# Nanobody design against an Acinetobacter DUF1871 protein

A tyrosine on a helix, flanked by acidic and aliphatic side chains, marked the binding site on the target, a DUF1871 domain-containing protein from Acinetobacter. All structures and binding outcomes here were computed, not measured.

Target sequence: MNTEDKSDFFIHQLHEILLKDWDPKNIQKKPEFEDEYDSYIEDLLDIFAEENASQTQIVELLLYIEDTLSLKPNEKRAVSVADKIWQAFEEFIS

Starting nanobody: QVQLQESGGGLVQAGGSLRLSCAASGNSISSKVMGWYRQAPGKEREFVAAIFVGGNTNYADSVKGRFTISRDNAKNTVYLQMNSLKPEDTAVYYCASGGRRYWGQGTQVTVSS

This is the structural model for those sequences.
Amino acid sequence: MNTEDKSDFFIHQLHEILLKDWDPKNIQKKPEFEDEYDSYIEDLLDIFAEENASQTQIVELLLYIEDTLSLKPNEKRAVSVADKIWQAFEEFIS
Amino acid sequence: QVQLQESGGGLVQAGGSLRLSCAASGNSISSKVMGWYRQAPGKEREFVAAIFVGGNTNYADSVKGRFTISRDNAKNTVYLQMNSLKPEDTAVYYCASGGRRYWGQGTQVTVSS
């Protein structure tokens, strides 16, 4: 898989993880809202662009977003989702 | 790391408006989530508004429709436009970068009836 194909696949993985595994607003079954979380992909990419990127930063971002949406932060979900996002990142850079 | 300096606070009558500024130096804010928090005397610091790298904005329920967060990446500055101010908005307002990682020194907003 070439570099552009790997990048497209990684972005697709992030979209799917945010919508299907994270989904703090419970919108995945509402197709008119399936892009709801897509702008947060840029916030994730910024974490990965940093020299000291870490899985903890992803957990912190997810919990922060939940709090700013006036939702009760869900640490177990954030940790599980961050692990999936980190695994996708590791596949991307392999 | 980033240094944040808030300005634009002051005394204002209820129903009035203020615009707070948060000038950043040291690092660019274009790749960081930026936010505003506030703390009234004797209370915990509470979330007010955030603007994300991707452009999403989120607000506390108590300020929705009255406050607007924005950023000017060329000036490395974040703003909080506060309209229809109420005495309950009286607090020290803090700018934050990276969620809750880096904080400014705060600017006092006092809303009198």

Numbering ran sequentially along each chain, without an antibody scheme. In the starting model, that tyrosine, target Tyr64, lay against binder Val33, Ala50, Phe52 and Arg100 and hydrogen-bonded to binder Tyr37. The CDR2 loop reached across target Tyr40, Asp43 and Thr68, while binder Lys32 and Arg100 formed salt bridges with target Glu50 and Asp67, respectively. Each step was made on the running best, initially this design.

## 1. Asn56→Arg/Asn58→Asp

The change was Asn56→Arg/Asn58→Asp, and the predicted verdict was strongly destabilizing for binding. In CDR2, Asn56 had hydrogen-bonded to target Ser39, and Asn58 to target Tyr40 and Thr68. The variant could not be placed reliably. Neutral amides may have suited these hydroxyl groups better than charged side chains did.

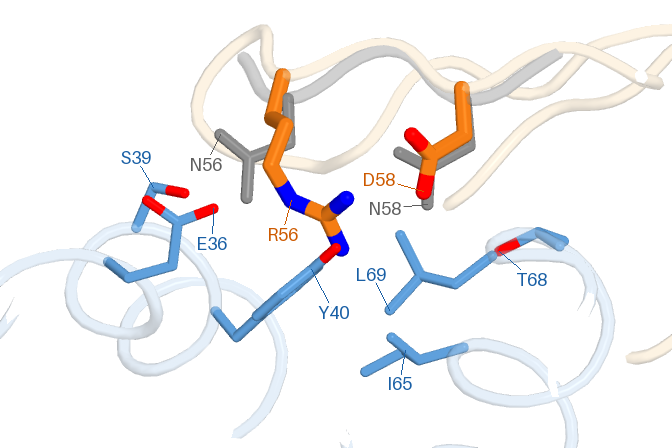
Asn56→Arg/Asn58→Asp overlaid on the earlier pose, with old side chains gray, new ones orange, and target residues including Ser39, Tyr40 and Thr68 blue. These views use one predicted model apiece and draw its polar contacts as dashes; the text goes by what most predictions agree on, which may be fewer bonds.

## 2. Phe52→Leu/Asn56→His

Honestly, the Phe52→Leu/Asn56→His mutant looked like a large setback in the prediction. Binder Phe52 had nestled among target Tyr40, Asp43, Tyr64 and Ile65, and no trustworthy pose remained. Leucine perhaps filled that space less well than a flat ring, although replacing binder Asn56 could also have mattered.

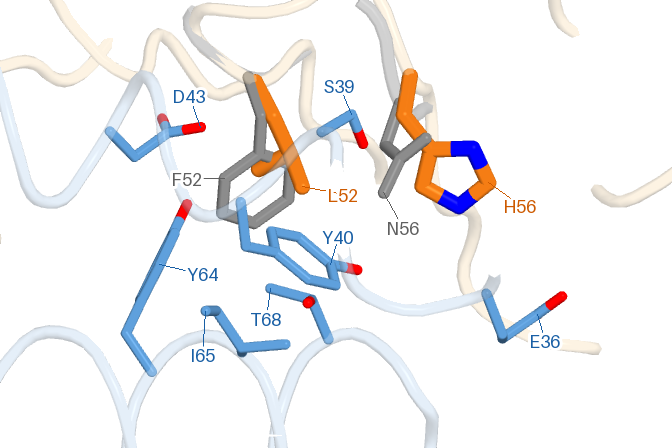
Phe52→Leu/Asn56→His overlaid on the earlier pose, near target Ser39, Tyr40 and Tyr64.

## 3. Tyr59→Arg

For the Tyr59→Arg variant, predicted affinity declined sharply. This CDR2 tyrosine had only grazed target Thr68 and Ser70, yet the variant had no dependable pose. The contacts did not explain so large a loss.

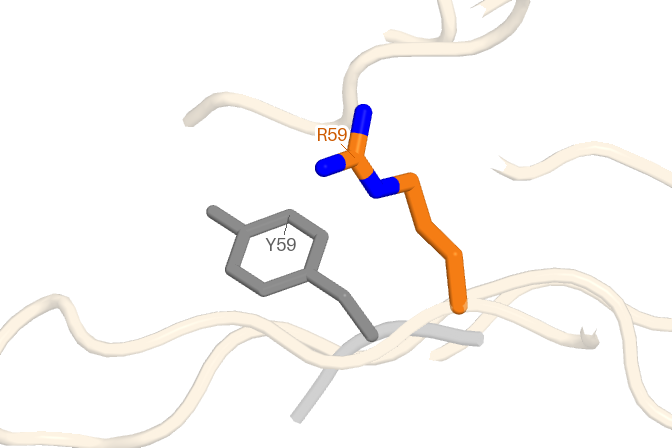
Tyr59→Arg, with no target residue close enough to draw.

## 4. Phe52→Tyr/Asn58→Gly

For the Phe52→Tyr/Asn58→Gly variant, computed affinity fell far below that of the running best. One swap added a hydroxyl to the ring beside target Tyr40 and Tyr64, and the other removed the amide by target Tyr40 and Thr68. The binding geometry became uncertain, and either swap could have been responsible.

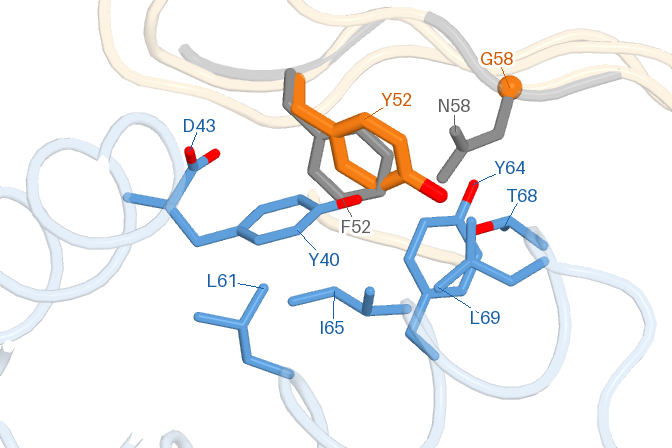
Phe52→Tyr/Asn58→Gly overlaid on the earlier pose, near target Tyr40, Tyr64 and Thr68.

## 5. Ser31→Arg/Val53→Thr

The Ser31→Arg/Val53→Thr change was predicted to stabilize binding. In CDR1, Ser31 had simply rested against target Asp46, whereas arginine added a salt bridge to it. In CDR2, Thr53 kept valine's backbone hydrogen bond to target Asp43 and added hydrogen bonds to target Asp43 and Asp46. A positive charge and a hydroxyl both plausibly suited this acidic patch, though their effects were not separated. This became the running best.

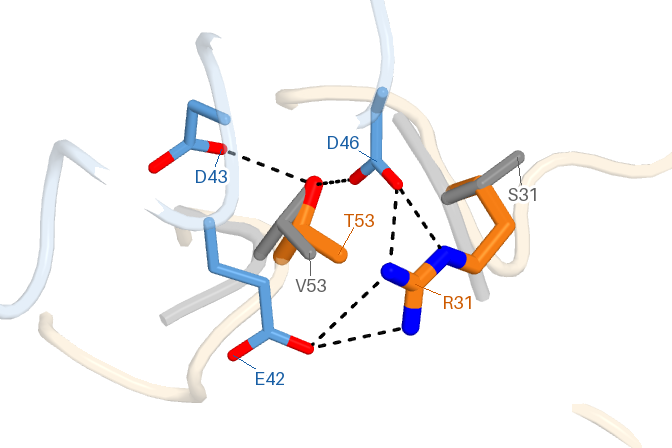
Ser31→Arg/Val53→Thr beside target Glu42, Asp43 and Asp46.

## 6. Thr53→Arg/Arg100→Ile

The Thr53→Arg/Arg100→Ile mutant looked like a long stride backward in the model. It gave up threonine's hydroxyl beside target Asp43 and Asp46, along with the CDR3 charge that had paired with target Asp67. No convincing pose emerged, so a new arginine near the acidic patch apparently could not compensate.

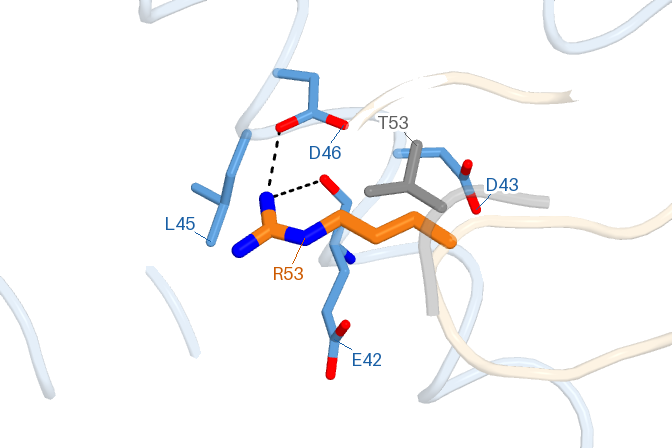
Thr53→Arg beside target Glu42, Asp43 and Asp46.

## 7. Thr53→Leu/Gly99→Phe

For the Thr53→Leu/Gly99→Phe variant, predicted affinity held about steady. Binder Leu53 lay against target Glu42, Asp43 and Asp46, keeping the backbone hydrogen bond but losing those of the hydroxyl. In CDR3, Gly99 had scarcely reached target Tyr64, while phenylalanine covered target Glu60, Leu61 and Tyr64. Added packing may have offset the lost polar contacts. Neither swap was kept.

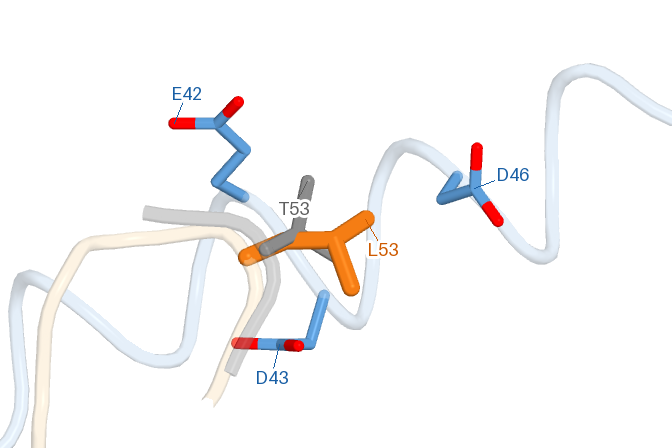
Thr53→Leu beside target Glu42, Asp43 and Asp46.

## 8. Val33→Leu

For the Val33→Leu variant, computed affinity rose relative to the running best. This CDR1 position touched target Tyr64 before and after, and the longer leucine probably fitted the ring more snugly. Binder Phe52 also gained contact with target Thr68. The improvement came even though binder Arg31 and Thr53 lost their salt bridge and hydrogen bond to target Asp46. Leu33 was carried forward.

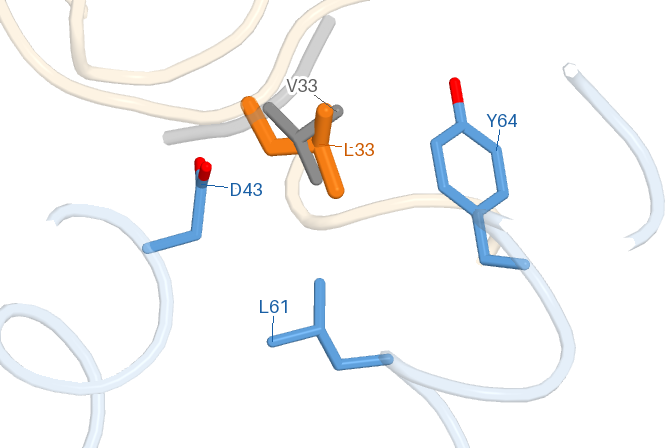
Val33→Leu beside target Asp43, Leu61 and Tyr64.

## 9. Phe52→Lys/Asn56→Gln

For Phe52→Lys/Asn56→Gln, the computed verdict was strongly destabilizing for binding. Binder Asn56 by now only brushed target Ser39 and Tyr40, whereas binder Phe52 sat against target Tyr40, Tyr64 and Ile65. The variant found no reliable placement. A charge in that largely nonpolar space seemed the likelier cause, but it was not tested alone.

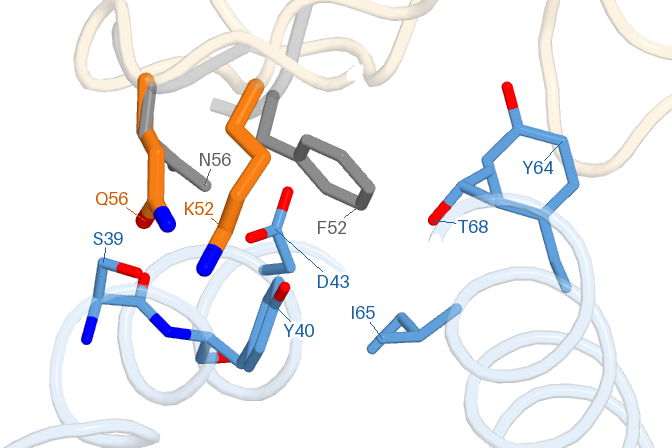
Phe52→Lys/Asn56→Gln overlaid on the earlier pose, near target Ser39, Tyr40 and Tyr64.

## 10. Arg100→Gly/Arg101→Thr

Honestly, the Arg100→Gly/Arg101→Thr mutant looked far worse in the prediction. Binder Arg100 had leaned on target Tyr64 and paired with target Asp67, while binder Arg101 only skimmed target Gln57. Their replacement left the pose unresolved, possibly because CDR3 lost both packing and positive charge opposite an acidic helix.

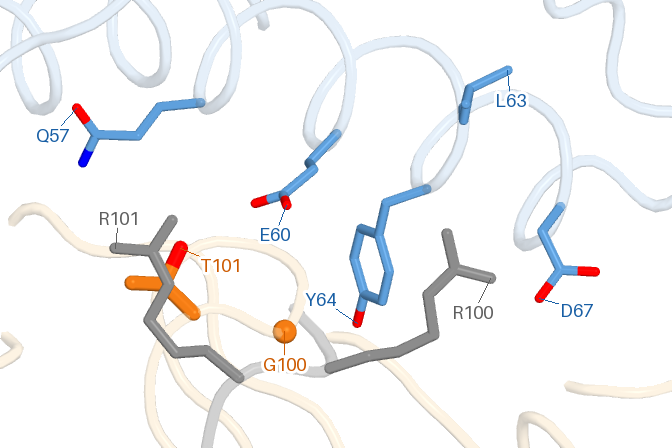
Arg100→Gly/Arg101→Thr beside target Gln57, Glu60, Tyr64 and Asp67.

## 11. Phe52→Leu/Gly99→Asn

For the Phe52→Leu/Gly99→Asn variant, modelled affinity declined steeply. The binder again lost the ring beside target Tyr40 and Tyr64, while its Gly99 had offered little contact to lose. No credible pose resulted. The parallel with step 2 cast suspicion on Leu52, although both variants carried a second swap.

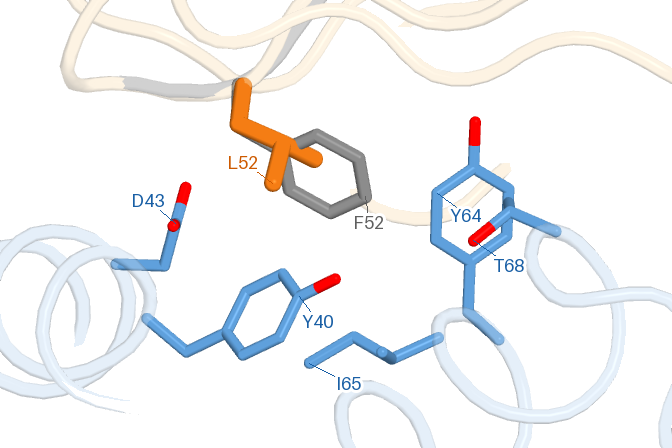
Phe52→Leu overlaid on the earlier pose, near target Tyr40, Tyr64 and Ile65.

## 12. Leu33→Asp

For the Leu33→Asp variant, predicted affinity fell far below that of the running best. Leucine had offered target Tyr64 a nonpolar surface, and with aspartate the binder could not be positioned with confidence. A carboxylate was probably costly to bury there and may have been repelled by nearby target Asp43.

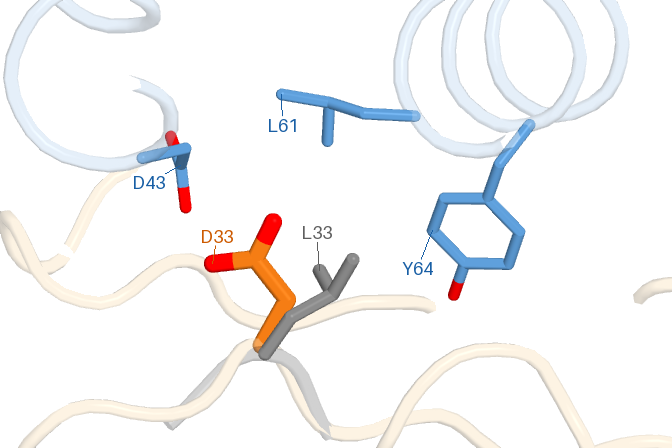
Leu33→Asp overlaid on the earlier pose, near target Asp43, Leu61 and Tyr64.

## 13. Gly54→Ala/Gly99→Met

The change was Gly54→Ala/Gly99→Met, and the predicted verdict was strongly stabilizing for binding. Both glycines had made only marginal contact. Binder Ala54 now met target Ser39 and Glu42, and binder Met99 stretched across target Glu60, Leu61 and Tyr64. Hydrogen bonds from binder Tyr37 to target Tyr64 and from binder Asn56 to target Ser39 also reappeared. Filling vacant space probably helped, though neither swap could be credited alone. Both entered the running best.

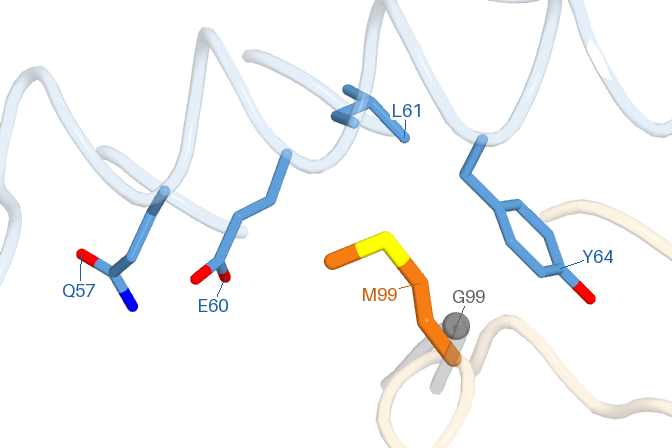
Gly99→Met beside target Glu60, Leu61 and Tyr64.

## 14. Arg31→Lys/Asn58→His

The Arg31→Lys/Asn58→His mutant looked like a major setback in the model. Binder Arg31 had by then paired with target Glu42, and binder Asn58 had hydrogen-bonded to target Tyr40 and Thr68. The new pose was too uncertain to read. Because lysine preserved the charge, the bulkier histidine was the more plausible, though unproven, cause.

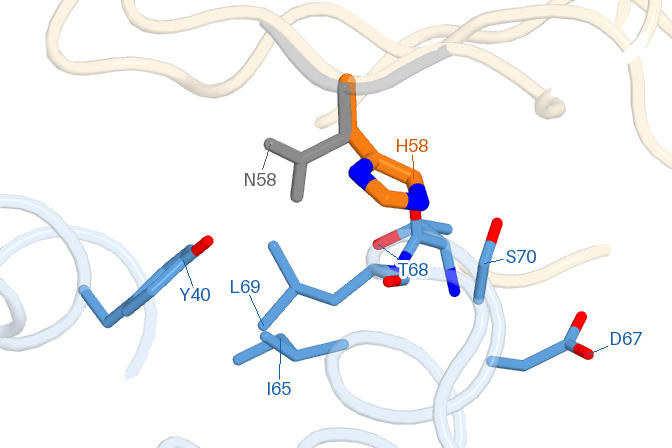
Asn58→His overlaid on the earlier pose, near target Tyr40, Thr68 and Leu69.

## 15. Met99→Glu

For the Met99→Glu variant, predicted affinity declined. Glutamate still touched target Leu61 and Tyr64 but lost methionine's contact with target Glu60. With side chains of similar length, repulsion between like charges and a less nonpolar surface were reasonable explanations.

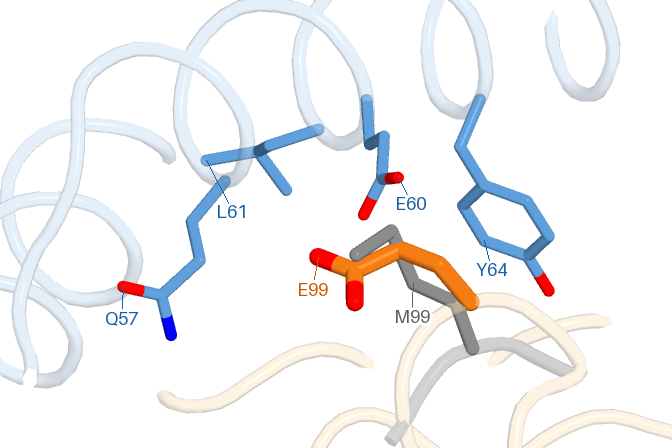
Met99→Glu beside target Glu60, Leu61 and Tyr64.

## 16. Met99→Phe/Arg100→Ile

For the Met99→Phe/Arg100→Ile variant, computed affinity fell sharply relative to the running best. Binder Phe99 reached the same target residues as methionine, and binder Ile100 stayed against target Tyr64, but the salt bridge to target Asp67 disappeared. Since Phe99 had appeared in the neutral variant of step 7, the missing arginine seemed the likelier problem.

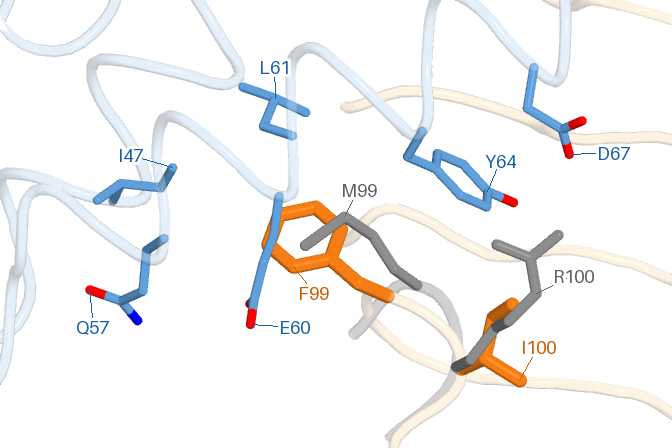
Met99→Phe/Arg100→Ile beside target Glu60, Leu61, Tyr64 and Asp67.

## 17. Leu33→Phe

The Leu33→Phe change was predicted to destabilize binding greatly. The ring met target Asp43 and Leu61 instead of target Tyr64, which also lost its hydrogen bond with binder Tyr37 and its contact with binder Ala50. Phenylalanine was apparently too bulky for the space leucine had filled.

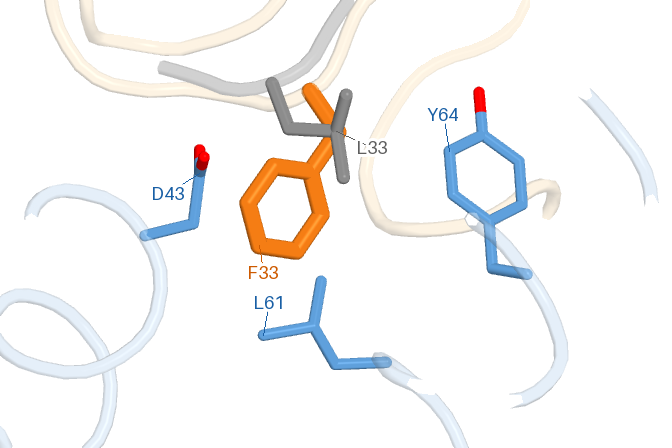
Leu33→Phe beside target Asp43, Leu61 and Tyr64.

## 18. Phe52→Tyr

Honestly, the Phe52→Tyr mutant looked like a move backward in the prediction. Tyrosine kept the contacts with target Tyr40, Asp43, Tyr64 and Ile65 and added a hydrogen bond to target Thr68. The contacts alone did not explain the loss, but burying the hydroxyl may have cost more than that bond returned.

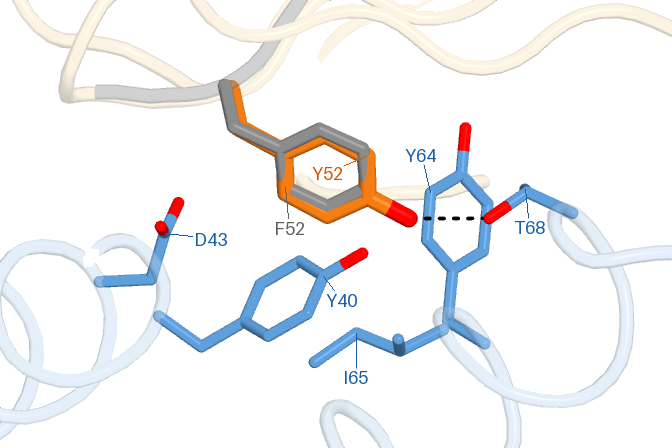
Phe52→Tyr beside target Tyr40, Tyr64 and Thr68.

## The best design and what the target favored

The overall best came from step 13 and carried Ser31→Arg/Val33→Leu/Val53→Thr/Gly54→Ala/Gly99→Met. It was predicted to bind far better than the start, with a confidently modelled interface.

Final nanobody: QVQLQESGGGLVQAGGSLRLSCAASGNSISRKLMGWYRQAPGKEREFVAAIFTAGNTNYADSVKGRFTISRDNAKNTVYLQMNSLKPEDTAVYYCASGMRRYWGQGTQVTVSS

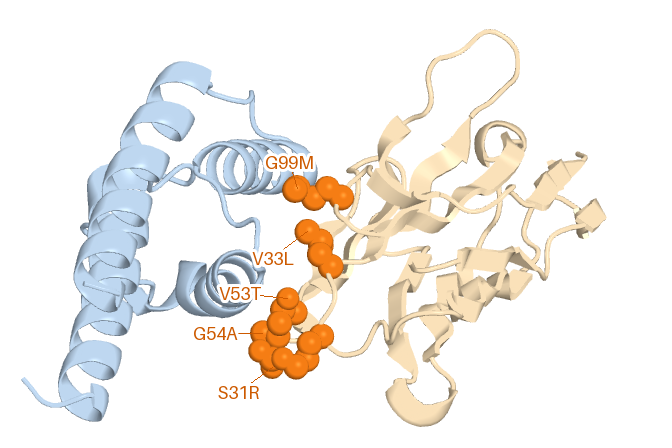
The final complex, with the target pale blue, the binder pale orange, and side chains that differ from the start as orange spheres.

The predictions favored a close, nonpolar fit around target Tyr64. At binder position 33, leucine beat valine, phenylalanine and aspartate. At 52, phenylalanine beat even tyrosine, and at 99, methionine beat glutamate. Binder Tyr37 added a hydrogen bond to the same target ring but was never varied.

Around that core, the favored design answered acidic groups with positive charges and hydrogen-bond donors. Binder Arg100 paired with target Asp67, binder Arg31 with target Glu42, and binder Thr53 with target Asp43 and Asp46. Binder Ala54, Asn56 and Asn58 offered compact, neutral side chains to the edge formed by target Ser39, Tyr40 and Thr68. These outer preferences rested on paired swaps and were less certain.

The predictions disfavored acidic side chains near target Tyr64, excess bulk at binder position 33, arginine in place of binder Tyr59, and every variant that replaced binder Phe52, Asn56, Asn58 or Arg100.